Reshaping a minibinder against a GNAT family acetyltransferase

The target, a GNAT family N-acetyltransferase from Acidimicrobiales: MNSNFSSLEPLDQNHLVDQFNSGEAEFDDWLRQSAWRNQAAGFSRTYVTTDGSRVVGFHSVSAFALLRADATGRARRQGPGQIPAILLGRLAVDREAQGQGIGAGLLRHAMELAVAASETIGVRMLVVTALRPEAADFYQRFGLTASPTNALDLMITVADIQASM

The starting design, a 68-residue minibinder: MKSAQELLSKAPIPIYLALIDFLVDRGYTPSSKISKEEIDELISDLENIKPNEYFYRDEIIEFLKSLK

Here is the predicted structure of the unmutated complex.
Amino acid sequence: MNSNFSSLEPLDQNHLVDQFNSGEAEFDDWLRQSAWRNQAAGFSRTYVTTDGSRVVGFHSVSAFALLRADATGRARRQGPGQIPAILLGRLAVDREAQGQGIGAGLLRHAMELAVAASETIGVRMLVVTALRPEAADFYQRFGLTASPTNALDLMITVADIQASM
Amino acid sequence: MKSAQELLSKAPIPIYLALIDFLVDRGYTPSSKISKEEIDELISDLENIKPNEYFYRDEIIEFLKSLK
């Protein structure tokens, strides 16, 4: 990660989000209009990295119950009908900050959150949704595997995260 | 009666994400209990929005109907 950017921290009201432009208007608009309210309501937690106070990257995670039919590997064959998971629903990097490893850092942080959650509550998997096939390629490079029922939903077990260190 | 989180967990992920925003606008939290009558009200509210004015509107309506 570039040394000019902050460590990941929870979104707060002092963060400047107005000029965030990842190239995906849906994610940009969500950060500006919805992220704080979703967090305050308890549906999600949003983490940011900043240049000064300006947000240049974010991800959002939430509790999720993955249908076993949508799961991959052993999780699909074993366990309950719903698999407790962490959903990484949104991950975006400002266009002017792209190409500097911020996206990988955001994903690693989400993986660390899933591991930490598994140590206190029953969480078995990290699940992500890719907006486009190019984003799915990014996640697959980090060991996530596409769902058999939806190629843009990708997942990795906490055990496999821990094995990758 | 099921919580908002339990209902959301049954949805495909794009619908899950879009429905959260709709629920937040109406004051729900993950632990909010949602009755079958409230599901009907959510459906009615969505039906009153033009189809191209809410992302995944039709898919959310179909999902909510499947819960009844």

The binder's second helix lies across the site. One end rests on target strands bearing Phe64, Leu87 and Thr129, while the other reaches the target's helical residues Trp30, Arg37 and Asn38 and a loop carrying Phe43. Off to the side, a binder loop meets target Glu26.

All structures and binding outcomes here are computer predictions, not measurements. Each trial mutates the incumbent, meaning the best design so far, and is judged against it.

The first trial is Y16H+L17Y, and the binder is predicted to hold the target less tightly. In the second helix, binder Tyr16 hydrogen-bonds to the backbone of target Ala63 and lies against Phe64 and Leu87, while binder Leu17 touches target Gly89 and Arg90. The variant has no reliable docked structure. Histidine may fall short or tyrosine may crowd the strand, but the pair cannot be separated.

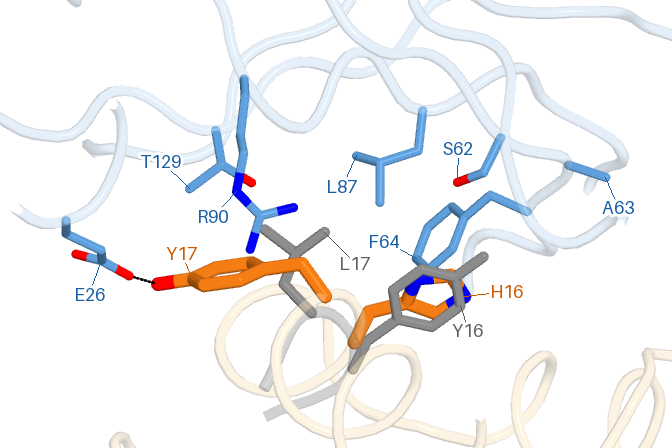
Y16H+L17Y near target Ala63, Phe64, Leu87 and Arg90, with old side chains in gray, new ones in orange and target residues in blue. Here and below, any dashes link polar atoms that lie close in one sampled model; the description keeps to bonds found in a majority of the models.

The I20M+V24A variant shows better predicted binding. Further along that helix, Met20 takes over isoleucine's contact with target Phe43, and Ala24, like valine, meets target Arg37, Asn38 and Phe43. Binder Leu23 now reaches Phe43 too. Shedding two beta-branched side chains may let the helix settle closer, though neither mutation can be credited alone. Both enter the incumbent.

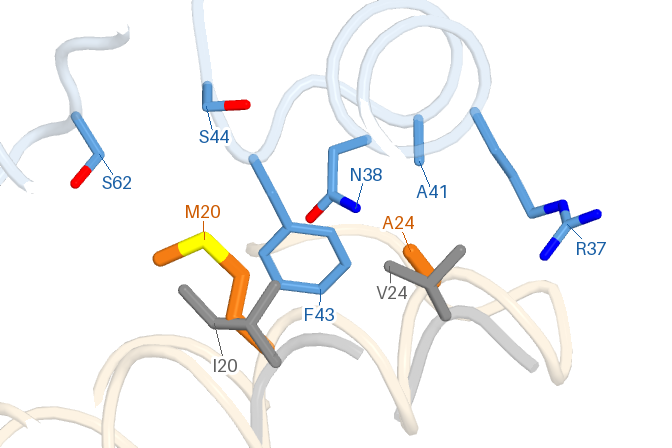
I20M+V24A beside target Arg37, Asn38 and Phe43.

The M20L variant is expected to be a weaker binder than the incumbent. Binder Met20 rests on target Phe43, and with leucine there the model cannot place the binder with confidence. Both are hydrophobic, so shape probably matters: methionine's slender chain can bend where leucine's fork cannot.

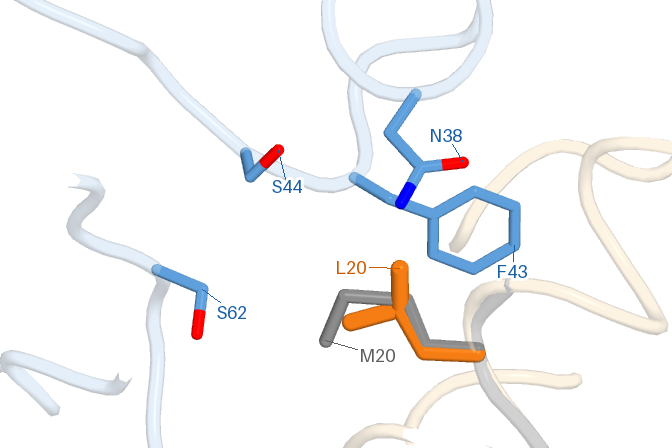
M20L with target Asn38, Phe43, Ser44 and Ser62.

With T29W, the binder comes out as a far weaker predicted hit. Thr29, in the binder loop after the second helix, only grazes target Ala41 and Phe43, and the variant finds no convincing pose. Tryptophan may be too bulky here, or may distort the loop.

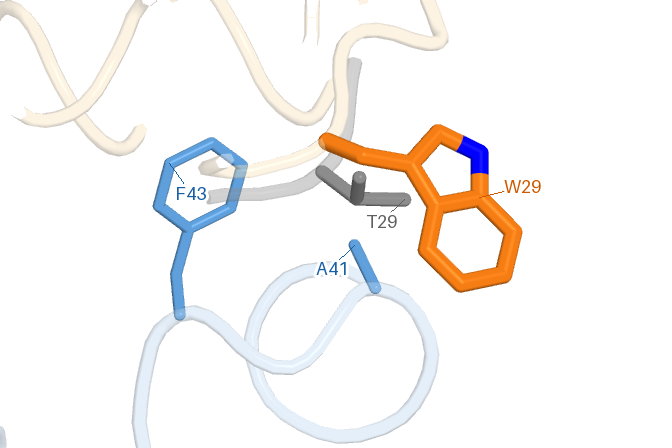
T29W next to target Ala41 and Phe43.

Predicted affinity for M20K+A24D marks a steep decline from the incumbent. Both binder positions normally lie against target Phe43, and no dependable complex emerges. Burying charges beside an aromatic ring is a plausible cost, even with target Arg37 near the new aspartate, but either mutation could be responsible.

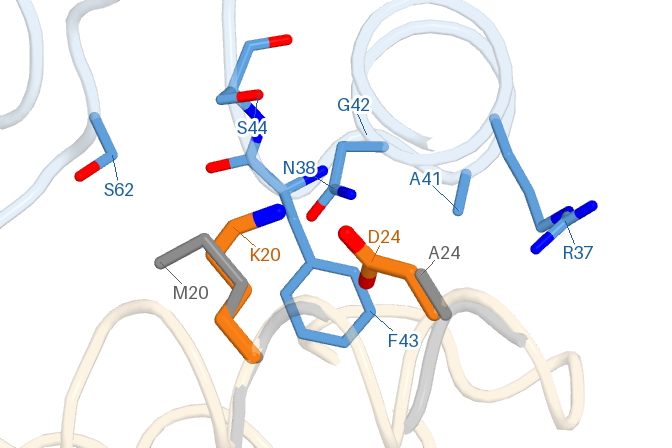
M20K+A24D, laid onto the earlier design's pose, near target Arg37, Asn38 and Phe43.

For the D25L variant, computed affinity improves greatly. Binder Asp25, late in the second helix, forms a salt bridge with target Arg37; leucine gives that up and simply leans on the arginine. An exposed salt bridge often earns little, because water competes for both charges. Leucine suits a helix better and can cover arginine's hydrocarbon stem, either of which might explain the gain. Leu25 is carried forward.

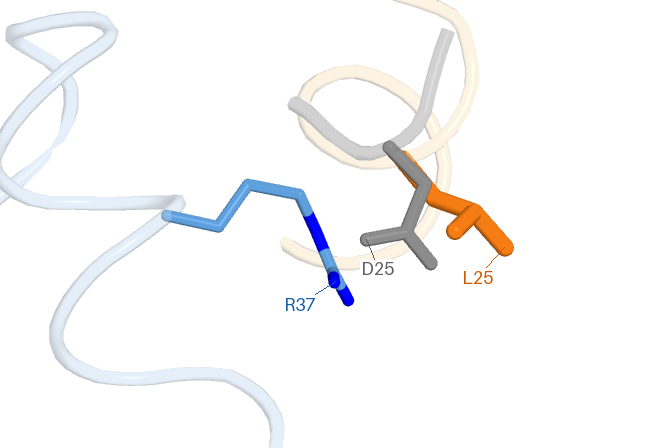
D25L against target Arg37.

Following F55R, the binder is predicted to grip the target more tightly. Phe55, in a binder loop, touches target Glu26 without answering its charge. Arginine keeps the contact and adds a salt bridge, the likely source of the gain, and a backbone hydrogen bond also appears between binder Ser9 and target Gln82. This becomes the incumbent.

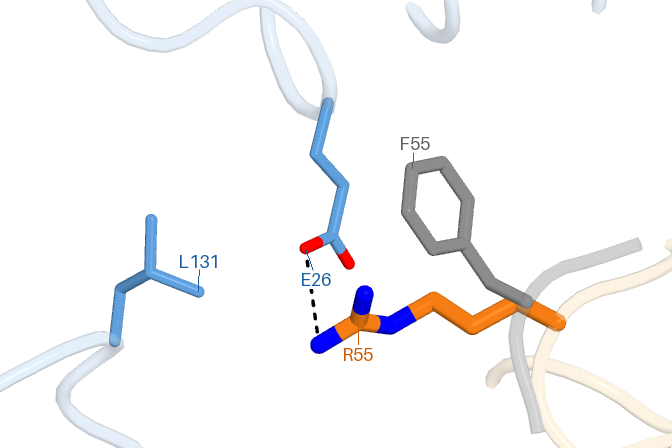
F55R with target Glu26 and Leu131.

The Y16M+L25A variant shows essentially unchanged predicted binding. Binder Met16 keeps target Phe64 but loses tyrosine's hold on Ala63 and Leu87, while binder Ala25 still touches target Arg37. Binder Ser9, Ile13 and Leu17 also lose contact with target Gln82, Asp153 and Leu87, respectively. The lost contacts do not explain the tie; both substitutions may be tolerable, or their effects may cancel. The incumbent stays.

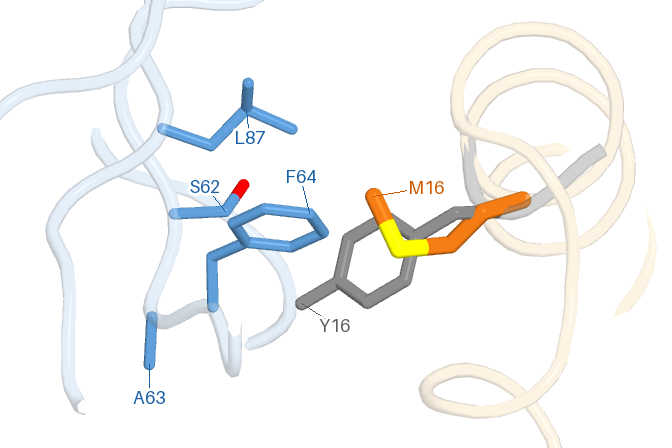
Y16M near target Ala63, Phe64 and Leu87.

The M20F variant is a much weaker binder in the prediction. Where binder Met20 touches target Phe43, phenylalanine also reaches Asn38 and Ser44, and binder Leu17 picks up target Arg90. Wider contact need not mean better fit. As with leucine, a less pliable side chain seems to sit badly in this space.

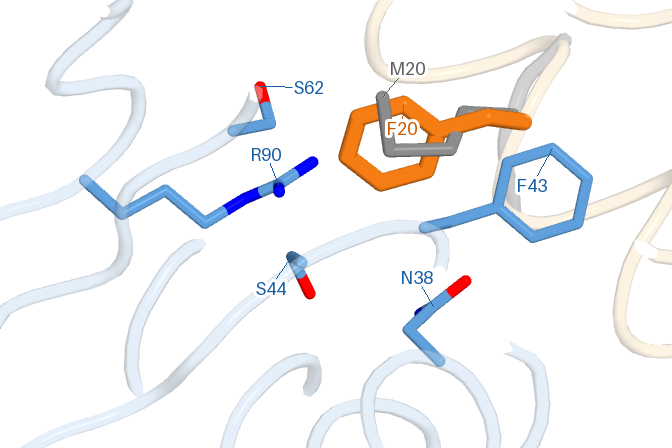
M20F among target Asn38, Phe43, Ser44 and Arg90.

L17K gives a weaker predicted hit than the incumbent. Binder Leu17 now lies on target Leu87 and Gly89. Lysine preserves both contacts and adds a hydrogen bond to the Gly89 backbone, but brings its positive charge close to target Arg90. Repulsion probably outweighs the new bond.

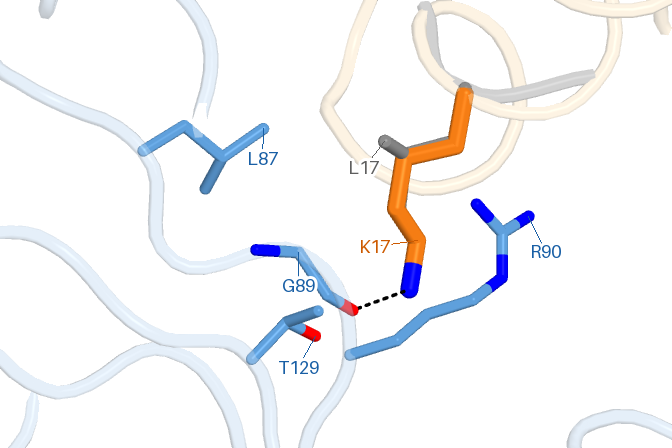
L17K beside target Leu87, Gly89 and Arg90.

With I13M+P30G, modelled affinity falls far below the incumbent's. Binder Ile13, early in the second helix, nestles among target Phe64, Leu87, Thr129 and Asp153, of which methionine keeps only Phe64 and Asp153. Binder Pro30 rests on target Gly42 and Phe43, whereas glycine merely brushes Ala41 and Phe43. Binder Leu17 and Thr29 gain contact with target Arg90 and Ala41, respectively, but packing thins at both mutated sites, and either could drive the loss.

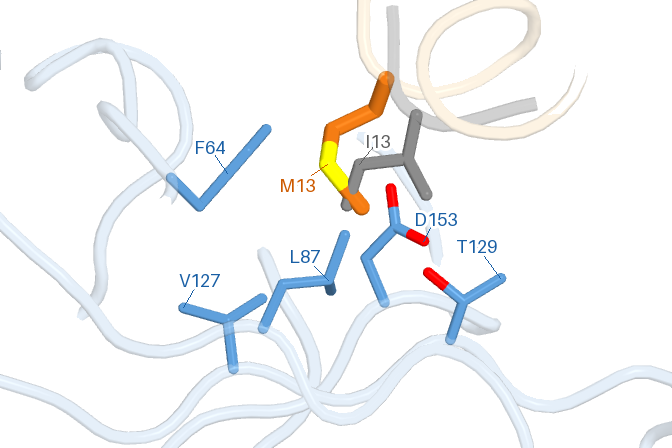
I13M with target Phe64, Leu87, Thr129 and Asp153.

For the I13V variant, predicted affinity declines. Valine at binder position 13 touches the same target residues, Phe64, Leu87, Thr129 and Asp153, so the contacts offer no explanation. Being one carbon smaller, it presumably fills the hollow less completely.

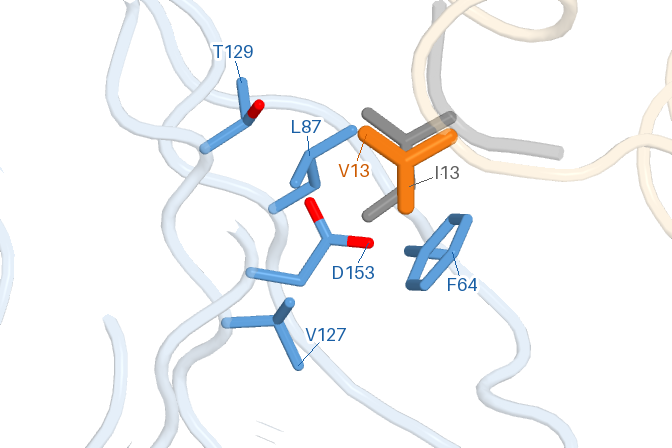
I13V among target Phe64, Leu87, Thr129 and Asp153.

Following P30D, the binder is expected to bind far less tightly. Aspartate retains proline's contacts with target Gly42 and Phe43 and adds a backbone-to-backbone hydrogen bond with Ala41. Binder Thr29 also settles against Ala41, while binder Ser9 loses its bond to target Gln82. The likely trouble is that a rigid, nonpolar ring gives way to a looser, charged residue beside Phe43.

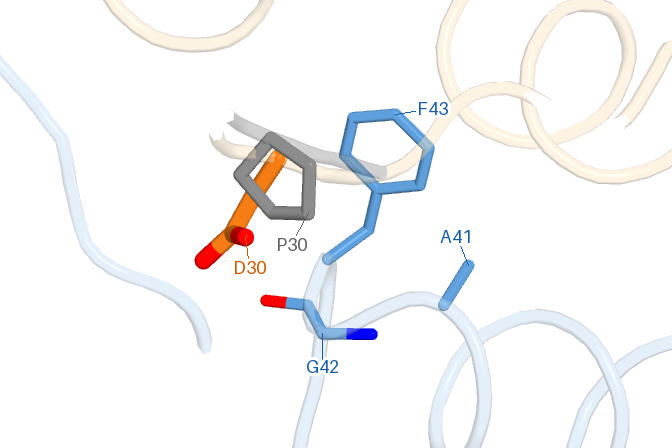
P30D against target Ala41, Gly42 and Phe43.

The A4Y+T29S variant shows poorer predicted binding. In the binder's first helix, Tyr4 touches target Phe43 as alanine does, and binder Ser29 remains as marginal as threonine. However, binder Leu8 leaves Phe43, binder Ser9 loses target Gln82, and binder Arg55 switches its salt bridge from target Glu26 to Asp29. The large ring may nudge the binder out of position, though the serine could contribute.

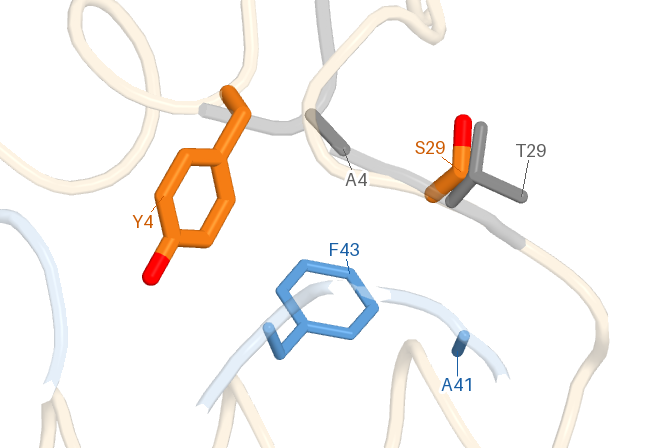
A4Y+T29S near target Ala41 and Phe43.

The L17V variant is predicted to be a far weaker binder than the incumbent. Valine keeps target Leu87 but no longer reaches Gly89. Binder Ile13 trades target Leu87 and Thr129 for Leu66, and binder Arg55 stops packing against target Glu26. The shorter side chain appears to unsettle the whole helix on the strands.

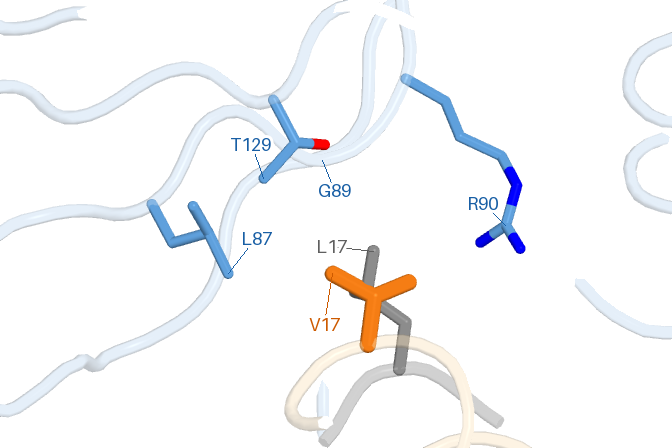
L17V with target Leu87, Gly89, Arg90 and Thr129.

I13L+D21F yields a far weaker predicted hit. Binder Asp21, midway along the second helix, hydrogen-bonds to target Trp30 and Asn38 and forms a salt bridge with Arg90, none of which phenylalanine can do. Leucine meanwhile changes the shape that binder Ile13 presents to target Phe64 and Leu87. No trustworthy pose results, and the blame cannot be divided.

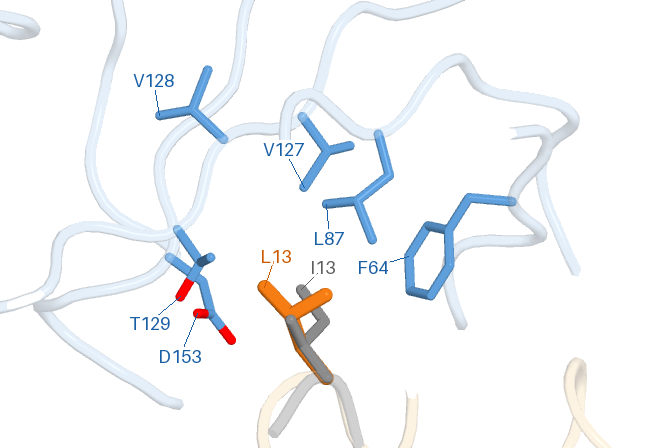
I13L, laid onto the earlier design's pose, near target Phe64, Leu87, Thr129 and Asp153.

For D21F+P30S, the affinity forecast is a sharp drop from the incumbent. The binder gives up Asp21's polar bonds along with the Pro30 ring on target Gly42 and Phe43, and again docking is uncertain. Both D21F variants fare badly, which suggests the aspartate matters, but each also changes another sensitive position.

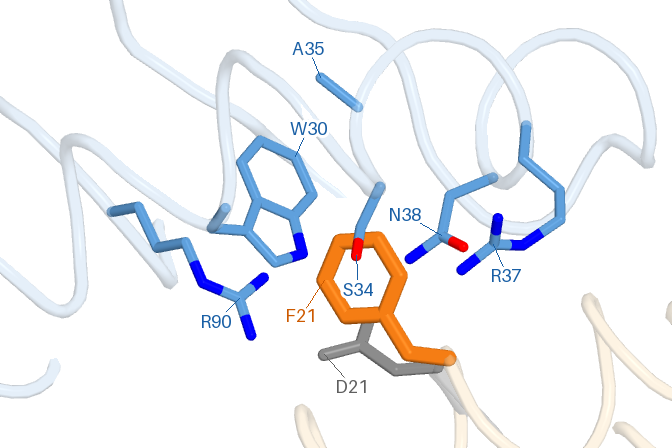
D21F, laid onto the earlier design's pose, beside target Trp30, Asn38 and Arg90.

For the I13F variant, computed affinity declines. Phenylalanine at binder position 13 keeps target Phe64, Leu87 and Asp153 but exchanges Thr129 for Val127. Since both a smaller and a larger side chain fall behind, this hollow seems matched to isoleucine's size and shape.

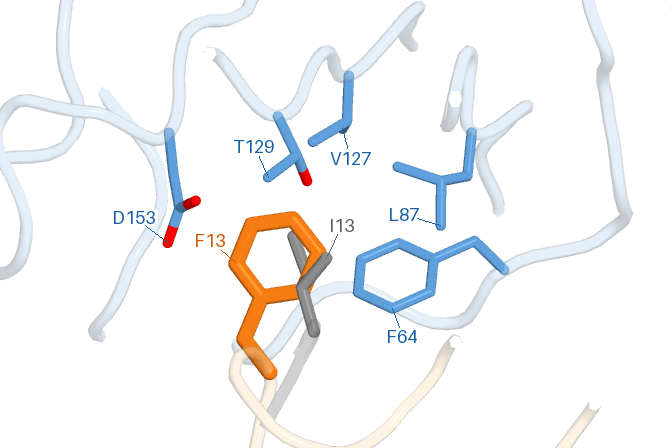
I13F among target Phe64, Leu87, Val127, Thr129 and Asp153.

The best design overall carries I20M+V24A+D25L+F55R. It is predicted to bind far better than the starting design, with a confidently modelled interface.

Its sequence: MKSAQELLSKAPIPIYLALMDFLALRGYTPSSKISKEEIDELISDLENIKPNEYRYRDEIIEFLKSLK

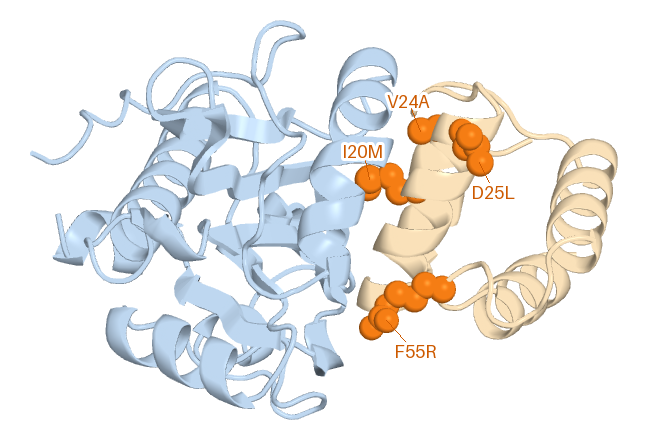
The whole final complex, with the target in pale blue, the binder in pale orange and the side chains that differ from the start as orange spheres.

The predictions favor a binder that covers two nonpolar patches with closely fitted side chains. On the target's strands around Phe64 and Leu87, they prefer isoleucine at binder position 13 and leucine at 17. Tyr16 adds a hydrogen bond there, though methionine is tolerated when paired with Ala25. Around target Phe43, they favor flexible Met20 together with small Ala24 and rigid Pro30, supported by binder Ala4, Leu8 and Leu23.

Charge is favored selectively. Binder Asp21 is best kept facing target Trp30, Asn38 and Arg90, although it is never tested alone, and binder Arg55 suits target Glu26. Beside target Arg37, leucine at binder position 25 does much better than a salt-bridging aspartate.

The predictions argue against a positive charge near target Arg90, charged residues against Phe43, bulky rings at binder positions 20 and 29, resizing 13 and shortening 17. An extra contact or hydrogen bond does not appear to make up for a side chain that fits poorly.